Side-chain replacements in a minibinder against a bacterial RNA-binding protein

The target is an RNA-binding protein from Pseudomonadota, or possibly one domain of it. Its site consists mainly of helices and loops from both ends of the chain and mixes basic and hydrophobic side chains.

Target sequence: MSEHAASMRIDKWLWAARFYKTRSLAAQAVEGGRVRINDQRVKPAKDVRVGDEVTVHIGELEWIVVVRALSAQRRSAPEAQQLYEEREESRAKRAEAVARRKQKLDPYRVERGRPTKKDRRAIRRFIEGG

The starting binder has 68 residues in four helices: SAEEILASLSDEELQRAKEFVMAQLKAEGYHLNEADVLEHIRDLAEGADNGDEEPKRDFKRILNYLAQ

Predicted structure:
Amino acid sequence: MSEHAASMRIDKWLWAARFYKTRSLAAQAVEGGRVRINDQRVKPAKDVRVGDEVTVHIGELEWIVVVRALSAQRRSAPEAQQLYEEREESRAKRAEAVARRKQKLDPYRVERGRPTKKDRRAIRRFIEGG
Amino acid sequence: SAEEILASLSDEELQRAKEFVMAQLKAEGYHLNEADVLEHIRDLAEGADNGDEEPKRDFKRILNYLAQ
Repeated sequence: MSEHAASMRIDKWLWAARFYKTRSLAAQAVEGGRVRINDQRVKPAKDVRVGDEVTVHIGELEWIVVVRALSAQRRSAPEAQQLYEEREESRAKRAEAVARRKQKLDPYRVERGRPTKKDRRAIRRFIEGG
Repeated sequence: SAEEILASLSDEELQRAKEFVMAQLKAEGYHLNEADVLEHIRDLAEGADNGDEEPKRDFKRILNYLAQ
């Protein structure tokens, strides 16, 4: 795999960096104005380069990061974190927001559905064994 | 595999899955048309097969919904 690419689409980079679970969501987030490059709103296909500052809004939280590397592949979370460096003030603000949630209510996710039986064998096998 | 399971869904099951996912994403502020929702589901299945925990969890939620 060659490293001679100087830029890549912002939506794919966001997915590779694990800001969004799918490329489709990354593209829609950019289209919806949740992503800026160097403080400017962009289209999903806009190129991003090493050194660009990317701002991402996910829910109420804001990530301000500097692009450190480009990758066409979505790898493990530790590898994905190497693609960027978060600005210190961004990390501090996000940590403060998370701390306020803990003081107010347990932020632990709790989704409990009442599972119903399904006779589809492949689906059950995937859910149980995966 | 997740992709094989997705490919095996009946037209009715696939439509229910798309409606479920579209509603979930709308609650999160995303407004995807039907084609974009389908592509998102395909991406979830691919991620699940690649061992990504977040896509896998979301794909399982779809399957659990379909089992209702």

All structures and effects described here come from computation, not from experiment. Each candidate is made from the running best, initially the starting binder, and compared with it. Replacements are always in the binder.

The first candidate combines Ser8 to Leu in helix 1 with Asp43 to Trp in helix 3, and predicted affinity is much lower. Ser8 had hydrogen-bonded to target Arg120, and Asp43 had rested against target Thr22. The candidate cannot be placed reliably on the target, and either the lost hydroxyl or the bulky indole could be responsible.

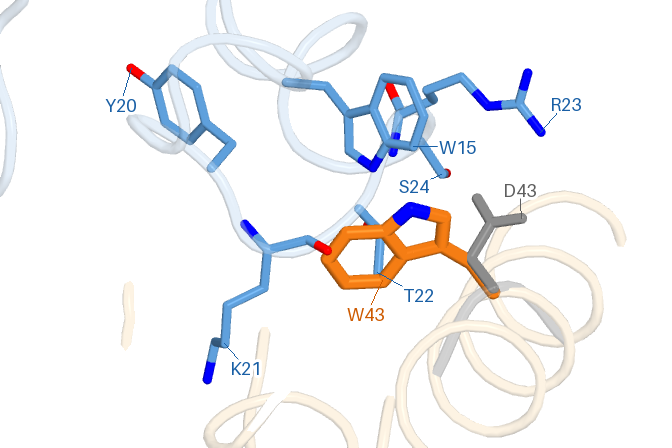
Asp43 to Trp overlaid on the earlier pose near target Thr22, Arg23 and Ser24, with the old side chain gray, the new one orange and target residues blue. The close-ups each come from a single predicted structure, whose polar contacts are dashed; the text counts only contacts that most of the models share.

Tyr30 to Glu, in the loop after helix 2, together with Asp58 to Pro in helix 4 lowers predicted affinity sharply. The pair removes a ring lying against target Leu25, Ala29 and Arg34 and a salt bridge to target Lys21, leaving the binding mode uncertain. Proline may also distort the helix, but the effects cannot be separated.

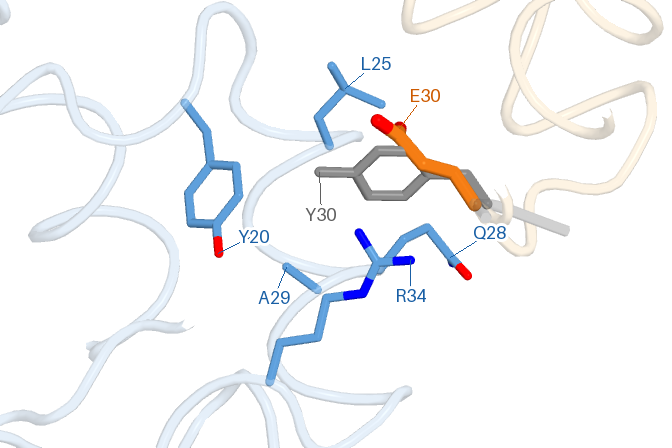
Tyr30 to Glu overlaid on the earlier pose, with target Leu25, Ala29 and Arg34.

With His40 to Ile in helix 3, predicted affinity is far lower. Histidine had hydrogen-bonded to target Thr22 while touching both it and Leu25. Isoleucine has no polar group for that bond, which may be why no dependable complex emerges.

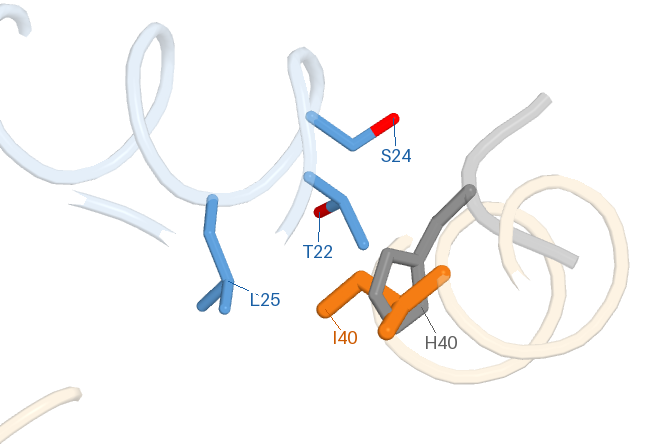
His40 to Ile beside target Thr22, Ser24 and Leu25.

Leu44 to Met, one turn along, gives much lower predicted affinity. Leucine had packed against target Thr22, and the new contacts are uncertain. Both residues are hydrophobic, so the branched shape of leucine may matter.

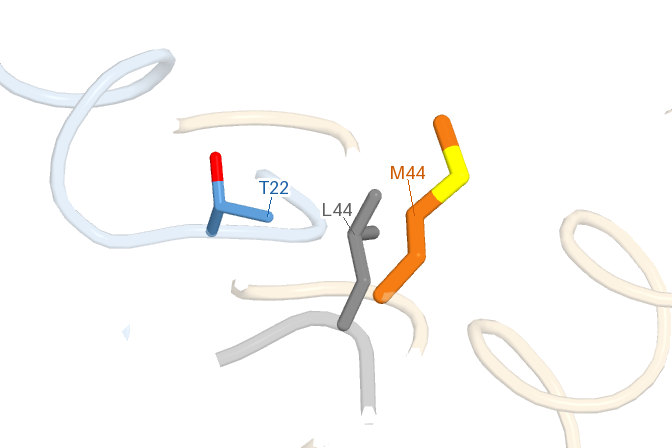
Leu44 to Met beside target Thr22.

Predicted affinity falls steeply with the loop replacement Gly29 to Ser. The glycine backbone had hydrogen-bonded to target Arg34, whereas the candidate has no well-defined placement. The loop possibly needs a conformation that a side chain disfavors.

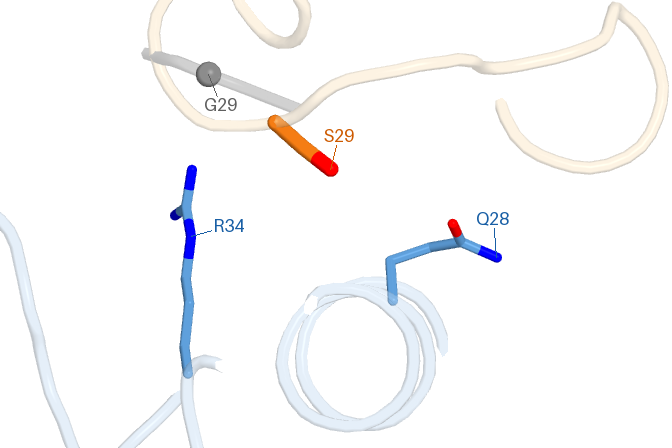
Gly29 to Ser overlaid on the earlier pose, with target Gln28 and Arg34.

Arg61 to Tyr in helix 4 leaves predicted affinity about the same and is not kept. Neither side chain engages the target steadily here, and a backbone hydrogen bond to target Ser24 simply shifts from binder Asp36 to His40.

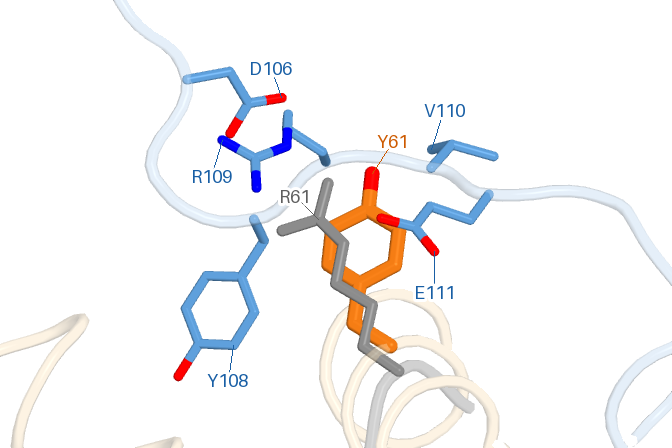
Arg61 to Tyr near target Tyr108, Arg109 and Val110.

Pairing Glu13 to Leu in helix 2 with Leu32 to Ala in the following loop makes predicted affinity much lower. Glu13 had formed a salt bridge with target Arg120, and Leu32 had leaned on target Gln28. No reliable arrangement is found, and either loss could account for that.

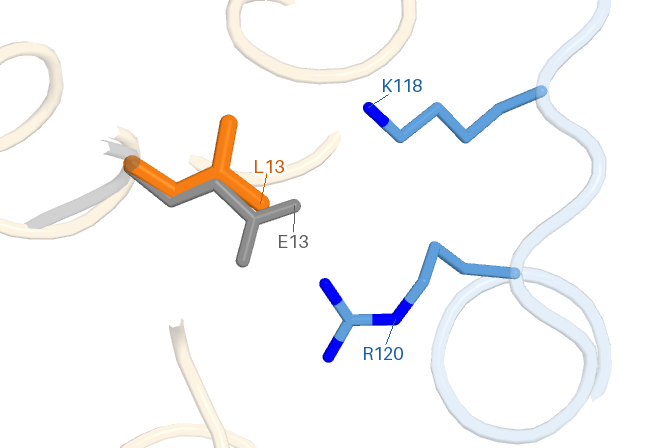
Glu13 to Leu overlaid on the earlier pose, with target Lys118 and Arg120.

For Arg57 to Phe in helix 4, predicted affinity is far lower. Arginine had sat near the like charge of target Lys21, so its removal might be expected to help, yet the binding mode becomes uncertain. The contacts do not explain this result.

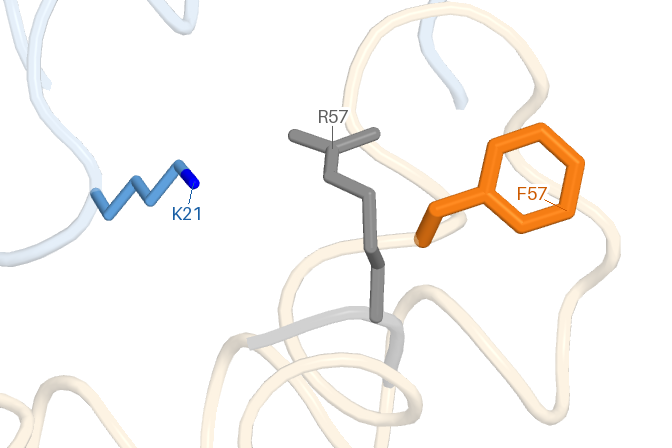
Arg57 to Phe beside target Lys21.

Phe59 to Leu, in the same helix, greatly lowers predicted affinity. The ring had lain against target Phe126, and the candidate finds no convincing fit. Leucine may be too small, or the wrong shape, to replace this aromatic contact.

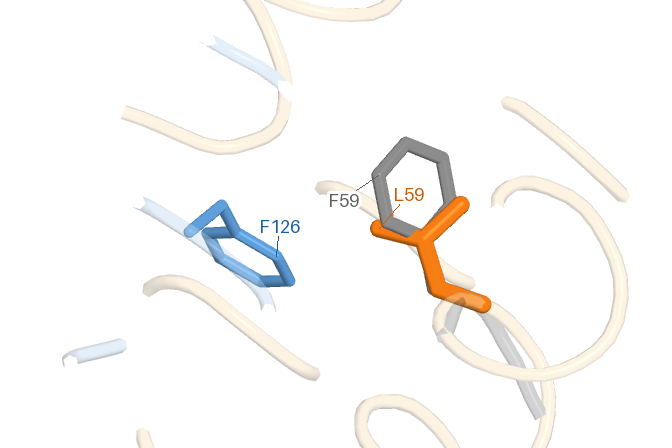
Phe59 to Leu overlaid on the earlier pose, with target Phe126.

With Asp36 to Ala in helix 3, predicted affinity is higher, and the candidate becomes the running best. The hydrogen bond to target Ser24 survives because it uses the binder backbone. Elsewhere, binder Asp52 gains packing against target Arg74, and binder Glu54 gains a salt bridge to target Arg18. The carboxylate thus seems dispensable, and alanine may steady the helix.

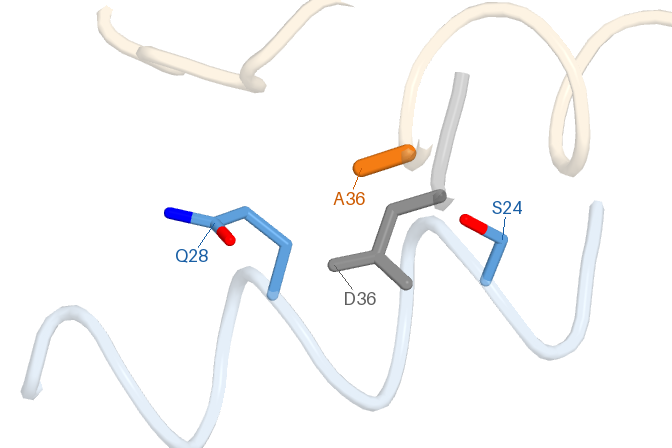
Asp36 to Ala beside target Ser24 and Gln28.

Asp43 to Glu yields much lower predicted affinity. Like aspartate, glutamate touches target Thr22 and bonds to the backbone of Ser24, and it adds hydrogen bonds to the target's Arg23 backbone and Ser24 side chain. Binder Ala36 meanwhile loses its backbone bond to target Ser24. This exchange does not readily explain so large a drop.

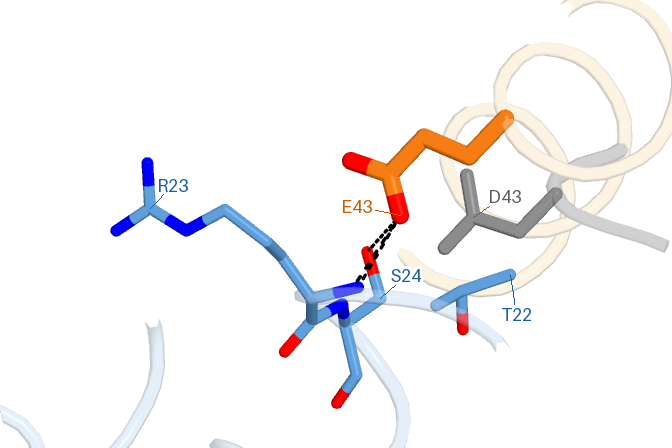
Asp43 to Glu beside target Thr22, Arg23 and Ser24.

Predicted affinity is essentially unchanged by the loop replacement His31 to Lys, which is not carried forward. Histidine had only grazed target Gln28, and lysine finds no lasting partner. Binder Asp52 loses its packing against target Arg74 at no evident cost.

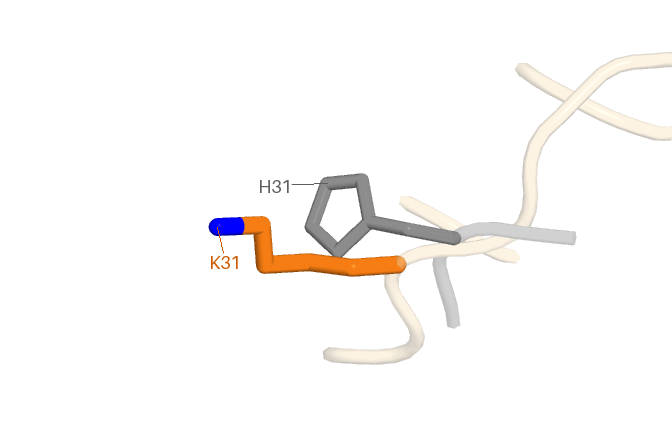
His31 to Lys, with no target residue close enough to be drawn.

His40 to Tyr leaves predicted affinity far lower. The histidine contacts with target Thr22 and Leu25 give way to an ill-defined complex. Together with the isoleucine result, this suggests that the position needs a compact hydrogen-bonding ring, for which neither hydrophobic bulk nor a longer polar ring substitutes.

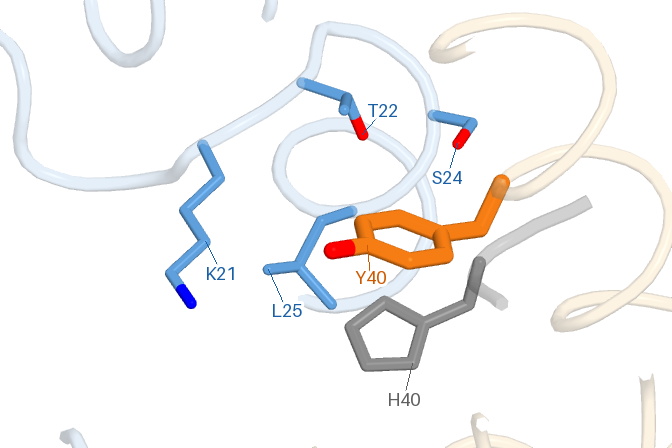
His40 to Tyr beside target Lys21, Thr22, Ser24 and Leu25.

Pro55 to Tyr in helix 4 gives higher predicted affinity and joins Ala36 in the running best. Proline had only brushed target Lys21 and Arg74. Tyrosine hydrogen-bonds to target Trp15 and the Lys21 backbone and packs against Lys21 and Thr22, plausibly filling underused space. The binder loop also changes partners: Gly29 and Tyr30 leave target Arg34 for target Gly59 and Ile58, respectively, and binder Leu32 reaches target Leu25. Binder Ala36 loses its bond to target Ser24, so that bond appears inessential.

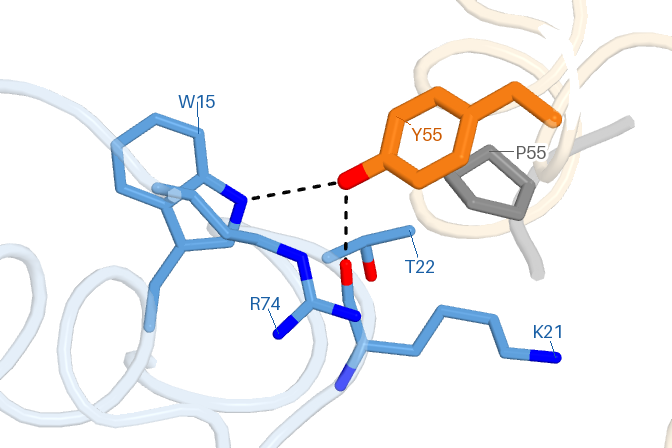
Pro55 to Tyr among target Trp15, Lys21, Thr22 and Arg74.

After Gln24 to Trp in helix 2, predicted affinity is about level, and the running best stands. Glutamine had no persistent contact, and tryptophan merely skims target Lys21. New hydrogen bonds from binder Arg16 to the target Arg114 backbone and from the binder His40 backbone to target Ser24 bring no net gain.

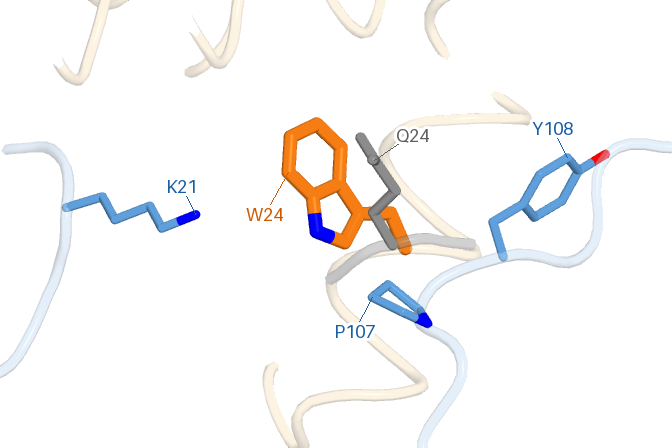
Gln24 to Trp near target Lys21, Pro107 and Tyr108.

The candidate with Gln24 to Glu and Tyr30 to Phe has much lower predicted affinity. Gln24 had no steady partner, while Tyr30 had bonded to the backbone of target Phe19 and nestled against target Tyr20, Leu25 and Ile58. The new geometry is unreliable. The missing hydroxyl is a plausible cause, but the added charge cannot be excluded.

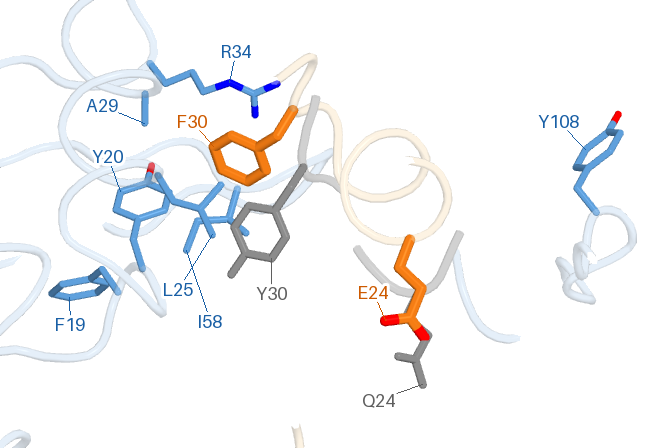
Tyr30 to Phe and Gln24 to Glu, with target Phe19, Tyr20, Leu25, Ile58 and Tyr108.

Phe20 to Asn in helix 2 sends predicted affinity far lower. Phenylalanine had covered target Val110, whereas the small, polar asparagine holds no contact, and binder Tyr55 also loses its packing against target Thr22. A hydrophobic side chain probably suits this patch better.

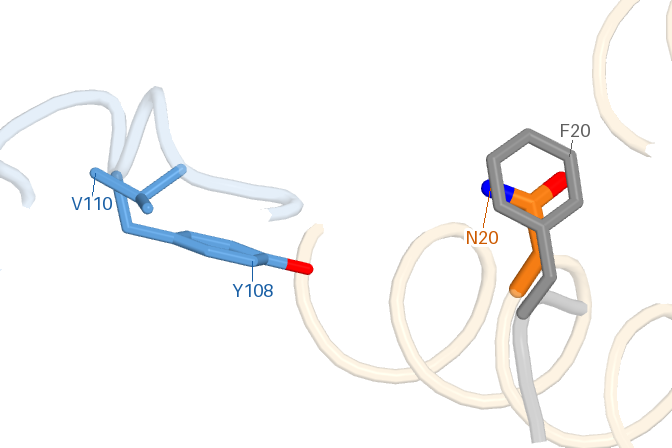
Phe20 to Asn near target Tyr108 and Val110.

When Leu32 to Thr is combined with Asp43 to Glu, predicted affinity is higher, and both replacements are kept. Threonine makes only light contact with target Leu25 and Gln28, where leucine had packed. Glu43 retains the aspartate contacts, adds hydrogen bonds to target Thr22 and the Arg23 backbone, and packs against Arg23. A carboxylate suits this spot, where a target helix begins and exposes its backbone amides.

Elsewhere in this candidate, binder Arg16 bonds to the target Arg114 backbone and binder His40 gains contacts with target Ser24 and Leu25, while binder Tyr30 and Leu44 release target Leu25 and Thr22, respectively. Asp43 to Glu alone was strongly unfavorable earlier, so its effect seems to depend on context. Thr32, Tyr55 or both may accommodate it, but neither new replacement can be credited separately.

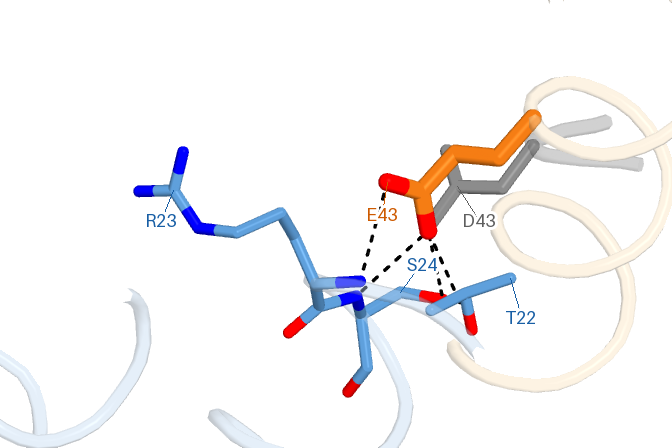
Asp43 to Glu with target Thr22, Arg23 and Ser24.

This last candidate is the best overall, carrying Leu32 to Thr, Asp36 to Ala, Asp43 to Glu and Pro55 to Tyr. Its predicted affinity is much higher than that of the starting binder, and its interface is modelled with confidence.

Final sequence: SAEEILASLSDEELQRAKEFVMAQLKAEGYHTNEAAVLEHIRELAEGADNGDEEYKRDFKRILNYLAQ

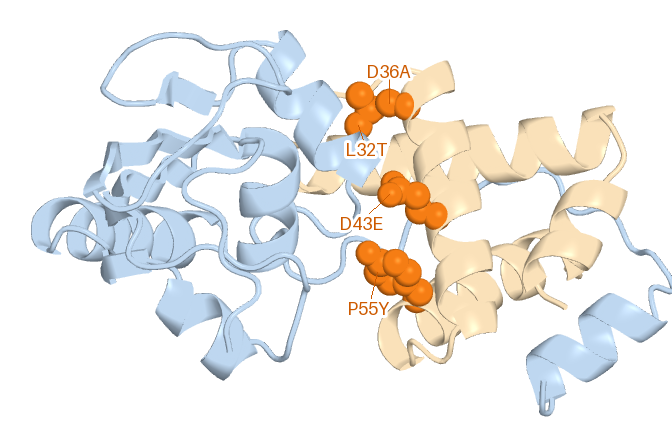
The whole final complex, with the target pale blue, the binder pale orange and the side chains that differ from the start as orange spheres.

Around target residues 21 to 25, the predictions favor side chains that both pack and hydrogen-bond: histidine at binder position 40, tyrosine at 55 and an acid at 43, with glutamate favored only in the company of Thr32 and Tyr55. They prefer alanine to aspartate at 36. Hydrophobic target patches appear to want phenylalanine at binder position 20, against Val110, and at 59, against Phe126, with binder Ile5 and Leu63 also covering the target's C-terminal helix. Binder Glu13, Glu54 and Asp58 pair with basic target residues, and the loop keeps Gly29 and Tyr30, although of these only the glycine is tested alone.

The predictions disfavor isoleucine or tyrosine at binder position 40, smaller residues at 20 or 59, serine at 29, methionine at 44 and phenylalanine at 57. Single replacements that gain no firm contact, at 24, 31 and 61, make little difference, and extra hydrogen bonds do not by themselves ensure higher predicted affinity.